# Antibody Fv variants against prefoldin subunit 4

Target, prefoldin subunit 4: MQNARLLKKEDEVDVDVNWEDQQRINKFGRLNQRVHELEADIGRWQEELDNLEDASTEVLMADDDDALRFQIGEVFVMLPADEVEARIEALQEETEAKVTAAEAEIETLREALAELKVVLYGKFKNSINLEES

Starting Fv, numbered sequentially along each chain: VH: EVQLVESGAEVKKPGASVKVSCKASGYFLYTIRMTWVRQAPGQGLEWMGWIRQVTGKTNYAQRLQGRVTMTTDTSTSTAYMELRSLRSDDTAVYYCARDKRRNPPIRARYFDPWGQGTLVTVSS VL: DIQMTQSPSSLSASVGDRVTITCRASQSISILLNWYQQKPGKAPKLLISAASNLYSGVPSRFSGSGSGTDFTLTISSLQPDDFATYYCQQVLQKPTTFGQGTKLEIK

The predicted pose of the binder on its target:
């Protein structure tokens, strides 16, 4: 009877999780969540940049003399083409800066996650799952 | 320095599917569109579509809508292009390319680098 | 779709010649035009972006000019390494479209 349980002893984690290990596991979770948050932000900002690129194209194709309807949040404003172009450029620069900052933070986070992976997989091998998805 | 390495040449029969891979080295996928372009033998370049790696957002050439699927695997920095219901006129070299914008003030798009190309031959 | 028409379709020239290749858009594309070089069996290589901006690592004998609908690629002094097919690409309107190509052969 008890031999069946002993024969399955290999299924148990044979390395205890100490306080330092738990801190590393918690940190991995925190950093991984932050990466996902930043990726969602980048996705949103990239969609905004795609829309601004389309808007920039529309301005280039418009008559030079026409006032253009430009959307600001929920409001449309009639502006000269050069003013619309300037506003589009400002929004592109602002949004690109946010993406660049988020990419830099993700790079730092991924380096920290890689270091944690080495330590945690080195100790726990197949007893732990550190997927970053 | 970014390099794009594509999967090897393939020979297919009409009606089959092909999936070409494009592995990127030395760059982050988060801000870059991956574009796919094909070139039939002795012909010019035909844009097929692009995918954004992070979001999976795609934009396909209208002629290929319904037959093409582009996907990514961010963990391996690999993009995929699948073309279904192959016909003999799908015989071409299939390229992936990084779809990048210039810095201000002129944000024109351009393709650099390109993968080495994958020859797909569709014959009966 | 914006159609891009290149001329000539092919040409032969000698080393040292000045070569001009043209690209015409079916409607104005401002300066949103690129030039690529493709050698047999190789992927295209970016030469020029935004009509006139020489890409990093491209020899200074290459230059581009034009705006609106008419664009030119010029090789000031043809070298043996310049044997290739050249493509223009408009990047104003989706879908992006390429010219049919100009094959440059060395006499």
């Amino acid at each position: 009877m008890q031999n069946a349980r002993l024969l399955k002893k290999e299924d148990e984690v044979d390395v205890d999780v100490n306080w330092e290990d738990q801190q590393r596991i918690n940190k991995f979770g925190r950093l991984n969540q932050r990466v996902h948050e930043l990726e969602a932000d980048i996705g949103r900002w990239q969609e905004e940049l795609d829309n601004l690129e389309d808007a920039s194209t529309e301005v280039l194709m418009a008559d030079d003399d026409d006032a253009l309807r430009f959307q600001i949040g929920e409001v449309f404003v009639m502006l000269p083409a050069d003013e619309v172009e300037a506003r589009i450029e400002a929004l592109q620069e602002e949004t690109e800066a946010k993406v660049t900052a988020a990419e830099a933070e993700i790079e730092t986070l991924r380096e920290a996650l890689a270091e944690l992976k080495v330590v945690l997989y080195g100790k726990f091998k197949n007893s732990i799952n550190l997927e970053e998805s | 320095e970014v390099q794009l390495v594509e999967s090897g040449a393939e020979v297919k029969k009409p009606g089959a599917s092909v999936k070409v891979s494009c592995k990127a080295s030395g760059y982050f996928l988060y801000t870059i569109r991956m574009t796919w372009v094909r070139q039939a033998p002795g012909q010019g370049l035909e844009w097929m579509g692009w995918i954004r790696q992070v979001t999976g957002k795609t934009n396909y050439a209208q002629r290929l809508q319904g037959r093409v699927t582009m996907t990514t695997d961010t963990s391996t920095s690999t993009a995929y292009m699948e073309l279904r219901s192959l016909r003999s006129d799908d015989t071409a070299v299939y390229y992936c390319a990084r779809d990048k914008r210039r810095n201000p003030p002129i944000r024109a798009r351009y393709f650099d680098p390109w993968g080495q190309g994958t020859l797909v031959t569709v014959s009966s | 779709d914006i159609q891009m028409t290149q001329s000539p379709s092919s040409l032969s020239a000698s080393v040292g010649d000045r070569v001009t290749i043209t690209c015409r858009a079916s409607q104005s594309i401002s300066i949103l035009l690129n030039w690529y070089q493709q050698k047999p069996g190789k992927a295209p290589k970016l030469l020029i972006s935004a009509a006139s901006n020489l890409y990093s690592g491209v020899p200074s004998r290459f230059s581009g000019s034009g705006s609106g609908t008419d664009f030119t690629l010029t090789i000031s002094s043809l070298q043996p390494d310049d044997f290739a097919t050249y493509y223009c690409q408009q990047v104003l309107q989706k879908p992006t479209t390429f010219g049919q190509g100009t094959k440059l052969e060395i006499k």

All structures and outcomes here are computed, with predicted complexes scored at their interface, and nothing has been measured.

## 1. VH F28M + VH Y30V + VL L92R

The starting Fv is the first template. In CDR-H1, F28 rests against target E107, while Y30 hydrogen-bonds to target E39 and R110 and lies against E39, I42 and I106. In CDR-L3, L92 covers target T57, L60 and M61, with a backbone hydrogen bond to T57.

The swaps are predicted to be tolerated, with no real gain, so the template stays. VH M28 has no lasting contact, VH V30 keeps only target E39, and VL R92 keeps only L60. New contacts may offset these losses: VH R33 forms a salt bridge with target D50, VH W50 leans on the same aspartate, and VH T31 reaches I42.

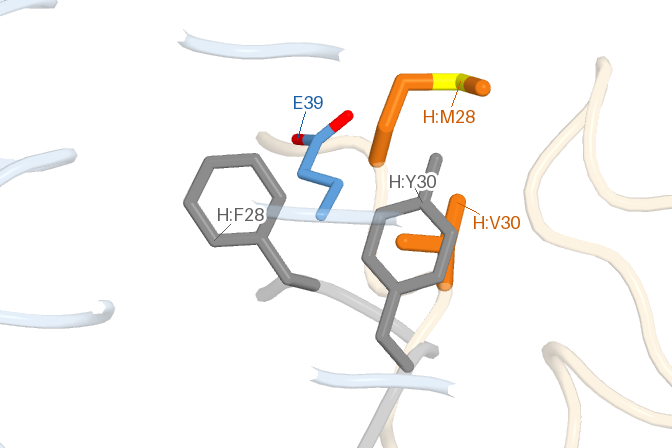
VH Y30V and F28M near target E39, with the old binder laid onto the new pose; old side chains are gray, new ones orange and target residues blue. Dashes in these pictures mark polar contacts in a single prediction; the text follows the consensus of the predictions, so the two can differ.

## 2. VH F28Y + VH R52K

F28 lies against target E107. R52, in CDR-H2, lies along target Q46, hydrogen-bonds to it and forms a salt bridge with D50.

This pair is predicted to be severely damaging and is dropped. No reliable binding geometry emerges, so the new contacts are unknown. Lysine keeps the charge but lacks arginine's broad, flat end group, which may matter against target Q46 and D50. The added hydroxyl at VH 28 could also be responsible.

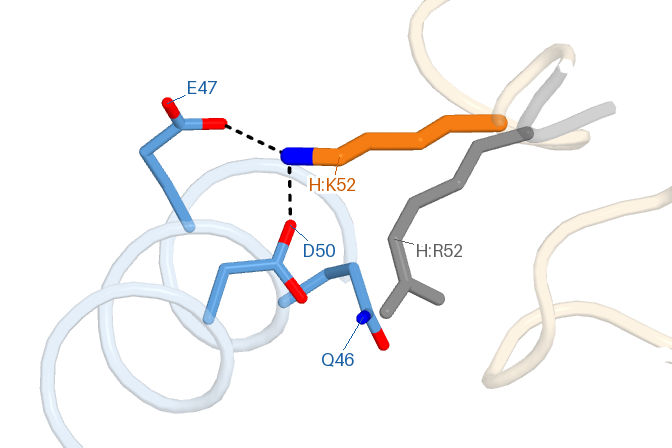
VH R52K with target Q46, E47 and D50.

## 3. VH P104D + VH R107K

Both positions are in CDR-H3. P104 grazes target E89. R107 forms salt bridges with target E89 and E96, and both touches and hydrogen-bonds to Q92.

The variant is inferior by the score and is discarded. Its placement is too uncertain to read contacts from. Aspartate would put a negative charge near target E89 and loosen the loop, while lysine may bridge several partners less well than arginine.

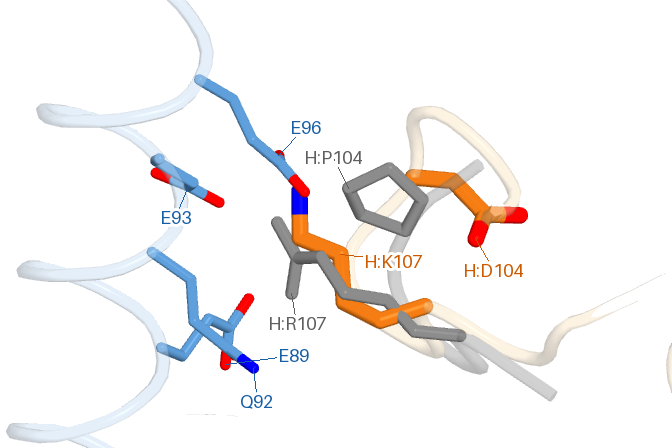
VH R107K and P104D with target E89, Q92, E93 and E96.

## 4. VH K100Q + VL S28T

Neither K100 in CDR-H3 nor S28 in CDR-L1 holds a persistent contact with the target.

The pair is computed to be favorable and becomes the template. The new residues also stay off the target, so contacts don't explain the gain. An effect on loop shape is possible, from either swap.

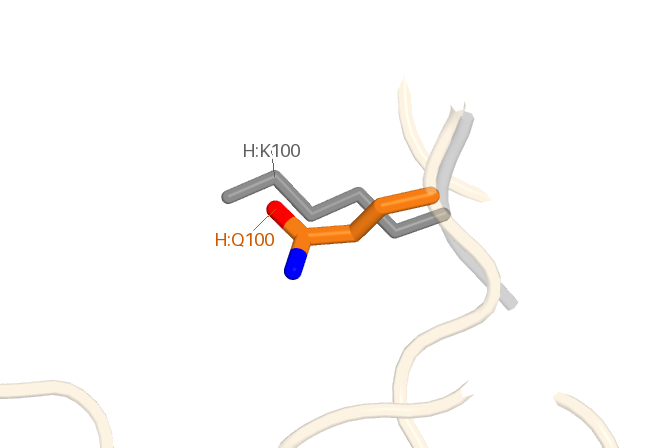
VH K100Q, with no target residue close enough to be drawn.

## 5. VH Y27G + VH R101K + VH R109S

Y27 in CDR-H1 brushes target E103. In CDR-H3, R101 rests against target E53 and R109 forms a salt bridge with it.

By the score this variant is far inferior, and the template is unchanged. The complex cannot be modelled with confidence. Serine cannot replace the ion pair with target E53, and lysine alters that glutamate's other partner, so weakened pairing is a plausible cause. Glycine at VH 27 may also leave CDR-H1 too flexible.

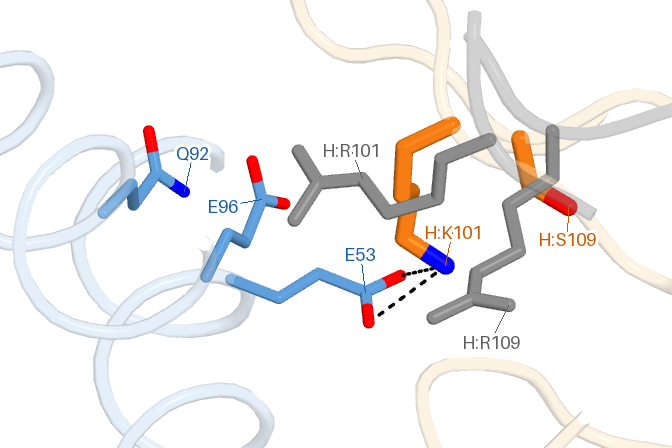
VH R101K and R109S with target E53, Q92 and E96.

## 6. VH R52V + VH T55R + VH R101T

In CDR-H2, R52 contacts target Q46 and pairs with D50, while T55 sits against G43. R101 lies against target E53.

The combination is computed to be strongly unfavorable and is set aside, with no dependable pose to inspect. Short, branched side chains probably cannot reach the acidic surface as the arginines do. Meanwhile, an arginine at VH 55 may crowd the close approach that a glycine on the target helix allows.

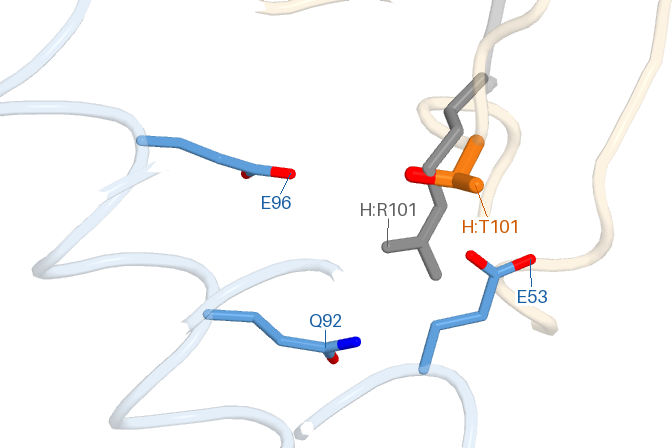
VH R101T with target E53, Q92 and E96.

## 7. VH Y30I + VH V54L + VH R102G

In this template, Y30 hydrogen-bonds to target E39 and R110 and touches E39, I42, E103 and I106. V54 in CDR-H2 only skims target E39, I42 and G43. R102 in CDR-H3 has no stable partner on the target.

These swaps are predicted to be advantageous and are all carried forward. VH I30 retains only target E39, but VH L54 now sits firmly against E39 and I42. VH G102 stays out of contact, and VH R33 gains a salt bridge to target D50.

Leucine's extra length probably helps it reach the nonpolar surface of target I42, although no swap is isolated here. The R33 bridge also appears in variant 1, so a smaller residue at VH 30 may let the Fv settle differently.

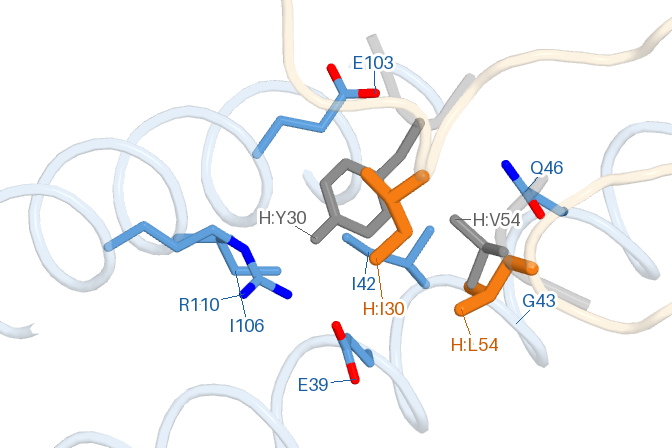
VH Y30I and V54L with target E39, I42, G43, Q46, E103, I106 and R110.

## 8. VH M34L + VH Q100E + VL N53T + VL T96W

These positions lie in CDR-H1, H3, L2 and L3 respectively, and none of the old residues consistently touches the target.

The variant is superior by the score and takes over as the template. Of the new residues, only VL W96 reaches the target, grazing E53. VL L92 gains contact with target M61 and loses its backbone hydrogen bond to T57. Such small shifts hardly explain the result, though the swaps may improve how the loops are supported.

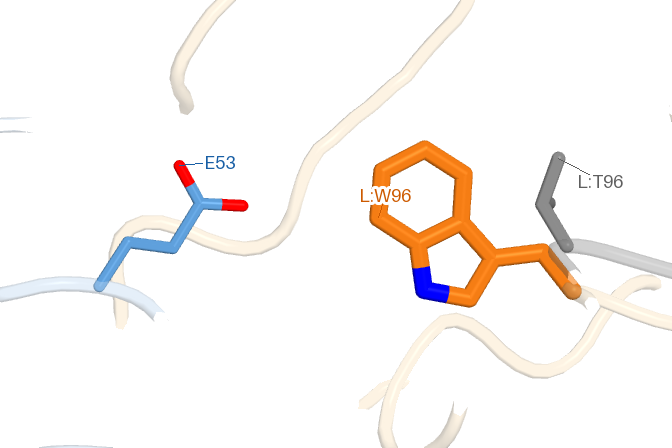
VL T96W with target E53.

## 9. VH T31I + VH R33L + VH L54F + VH T55D

In CDR-H1, T31 touches target I42 and E103, hydrogen-bonds to E103 and makes a backbone hydrogen bond to Q46. R33 forms salt bridges with target D50 and E53. L54 lies against target E39 and I42, and T55 against G43.

The set is predicted to be heavily damaging and is not kept. The prediction settles on no convincing arrangement. Losing the threonine hydroxyl at VH 31 and the arginine at VH 33 removes polar partners for target carboxylates, and aspartate adds negative charge near an acidic helix. Phenylalanine may also be too bulky, but the causes can't be separated.

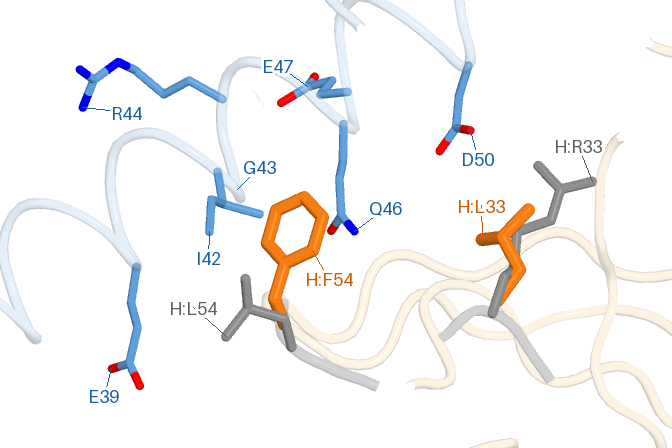
VH L54F and R33L with target E39, I42, G43, R44, Q46, E47 and D50, with the variant laid onto the earlier design's pose.

## 10. VH L54V + VL L32N

VH L54 contacts target E39 and I42, while VL L32, in CDR-L1, lightly touches target L60.

This pair is computed to be unfavorable, so both leucines stay. VH V54 loses target I42 and only skims E39 and G43, and VL N32 makes no lasting contact. VH T31 lets go of target E103, and VH K57 trades its E47 salt bridge for simple contact and a hydrogen bond to N51. Together with variant 7, this suggests that leucine fits VH 54 better than valine, though the VL swap may share the cost.

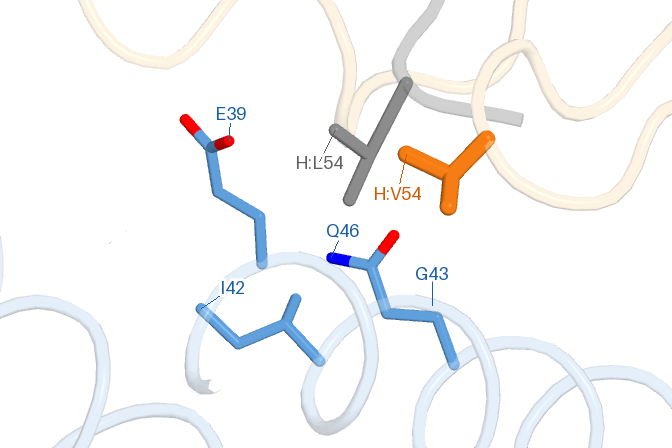
VH L54V with target E39, I42, G43 and Q46.

## 11. VH Y27A + VH F28Q + VH R101Q + VH P105V

Y27 brushes target E107 and F28 rests against R110. In CDR-H3, R101 now forms salt bridges with target E53 and E96, and P105 grazes E89.

The result is much inferior by the score, and the template holds. There is no trustworthy pose. Neutral glutamine cannot reproduce the ion pairs of VH R101, and the lost aromatics and proline may reshape both loops. Variants 5 and 6 also replace R101 and fare similarly, but always alongside other swaps.

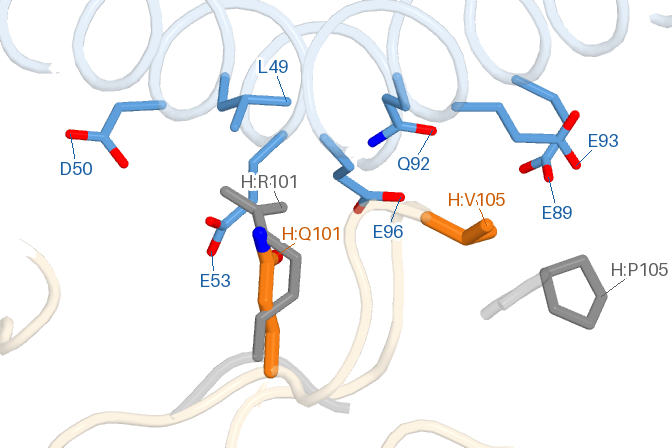
VH R101Q and P105V with target L49, D50, E53, E89, Q92, E93 and E96, with the variant laid onto the earlier design's pose.

## 12. VH R52Y + VH Q53M

R52 lies along target Q46 and forms a salt bridge with D50. Its CDR-H2 neighbor Q53 has no regular target contact.

The swaps are predicted to be tolerated, scoring about level with the template, which is retained. VH Y52 lies against target Q46 and D50 and hydrogen-bonds to D50, while VH M53 stays off the target. VH K57 switches its salt bridge from target E47 to D50, VH R33 loses E53, and VH T55 leaves G43. Tyrosine's flat ring and hydroxyl appear able to stand in for arginine.

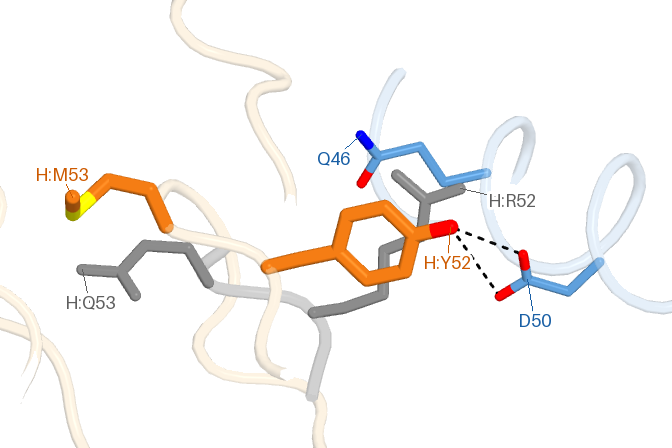
VH R52Y and Q53M with target Q46 and D50.

## 13. VH R52Y + VH T58S

R52 again starts against target Q46 and D50, and T58 in CDR-H2 does not engage the target.

The computed effect is roughly neutral, leaving the template in place. VH Y52 repeats its contacts from variant 12, and VH S58 makes none that persist. The VH R33, T55 and K57 contacts lost there are lost again, while VL T28 and S30 reach target M61 and L60 respectively. Positive charge at VH 52 therefore seems dispensable, and a flat group that donates a hydrogen bond may matter more.

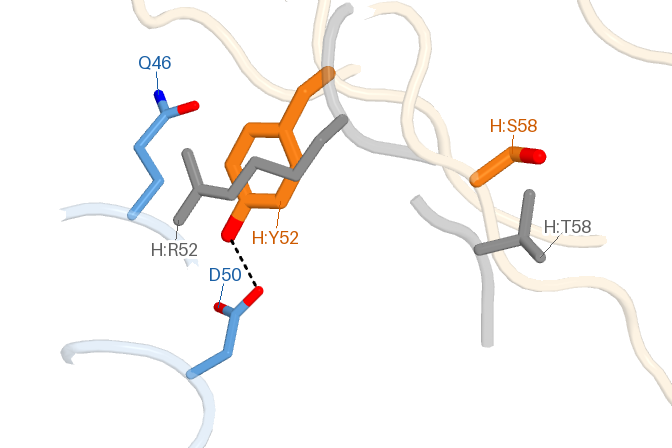
VH R52Y and T58S with target Q46 and D50.

## 14. VH T55S + VH P105L + VL L92Q

VH T55 sits against target G43, VH P105 grazes E89, and VL L92 covers T57, L60 and M61.

This variant is computed to be highly unfavorable and is dropped. VH S55 only brushes target G43, and VH L105 skims E93. VL Q92 makes a backbone hydrogen bond to target T57 but no longer covers the nonpolar patch. VH R107 loses target Q92 and its E96 salt bridge, and hydrogen-bonds to S56 instead.

Removing the proline may shift CDR-H3. The lost leucine could contribute too, although variant 1 gives up much of that coverage with no net penalty.

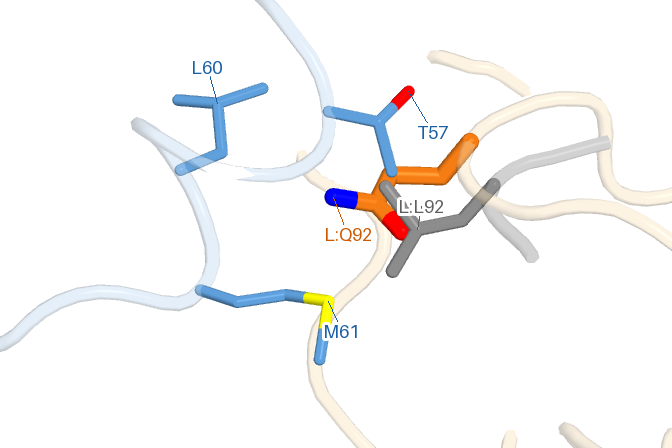
VL L92Q with target T57, L60 and M61.

## What this target wants from a binder

The best design is variant 8, which is far superior to the start by the score and has a moderately confident predicted interface. It carries VH Y30I + M34L + V54L + K100E + R102G and VL S28T + N53T + T96W.

Final Fv: VH: EVQLVESGAEVKKPGASVKVSCKASGYFLITIRLTWVRQAPGQGLEWMGWIRQLTGKTNYAQRLQGRVTMTTDTSTSTAYMELRSLRSDDTAVYYCARDERGNPPIRARYFDPWGQGTLVTVSS VL: DIQMTQSPSSLSASVGDRVTITCRASQTISILLNWYQQKPGKAPKLLISAASTLYSGVPSRFSGSGSGTDFTLTISSLQPDDFATYYCQQVLQKPWTFGQGTKLEIK

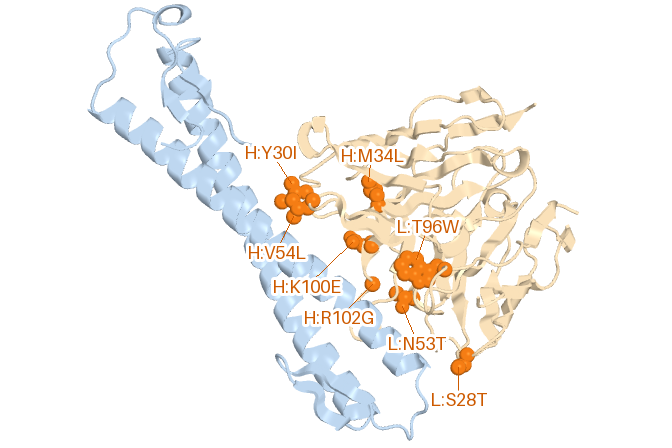
The whole final complex, with the target in pale blue, the binder in pale orange and side chains that differ from the start as orange spheres.

The predictions favor long, positive side chains facing the target's acidic helices. VH R33 and R109 pair with target D50 and E53, VH R101 with E53 and E96, and VH R107 with E89 and E96. VH K57 meets target E47, and VL K94 meets D54. At VH 52, arginine and tyrosine both suit target Q46 and D50.

Around these charges, the models favor fitted nonpolar contacts: leucine at VH 54 against target E39 and I42, and leucine at VL 92 over T57, L60 and M61. Threonine suits VH 55 beside target G43, and VH 31, where it hydrogen-bonds to E103. VH F28 rests on target R110, while VH 30 does not need an aromatic ring.

Since every variant combines swaps, the warnings are inferences. The predictions argue against shortening or neutralizing the arginines at VH 33, 101, 107 and 109, even to lysine at 101 or 107. They also disfavor adding aspartate beside the acidic surface and replacing the CDR-H3 prolines.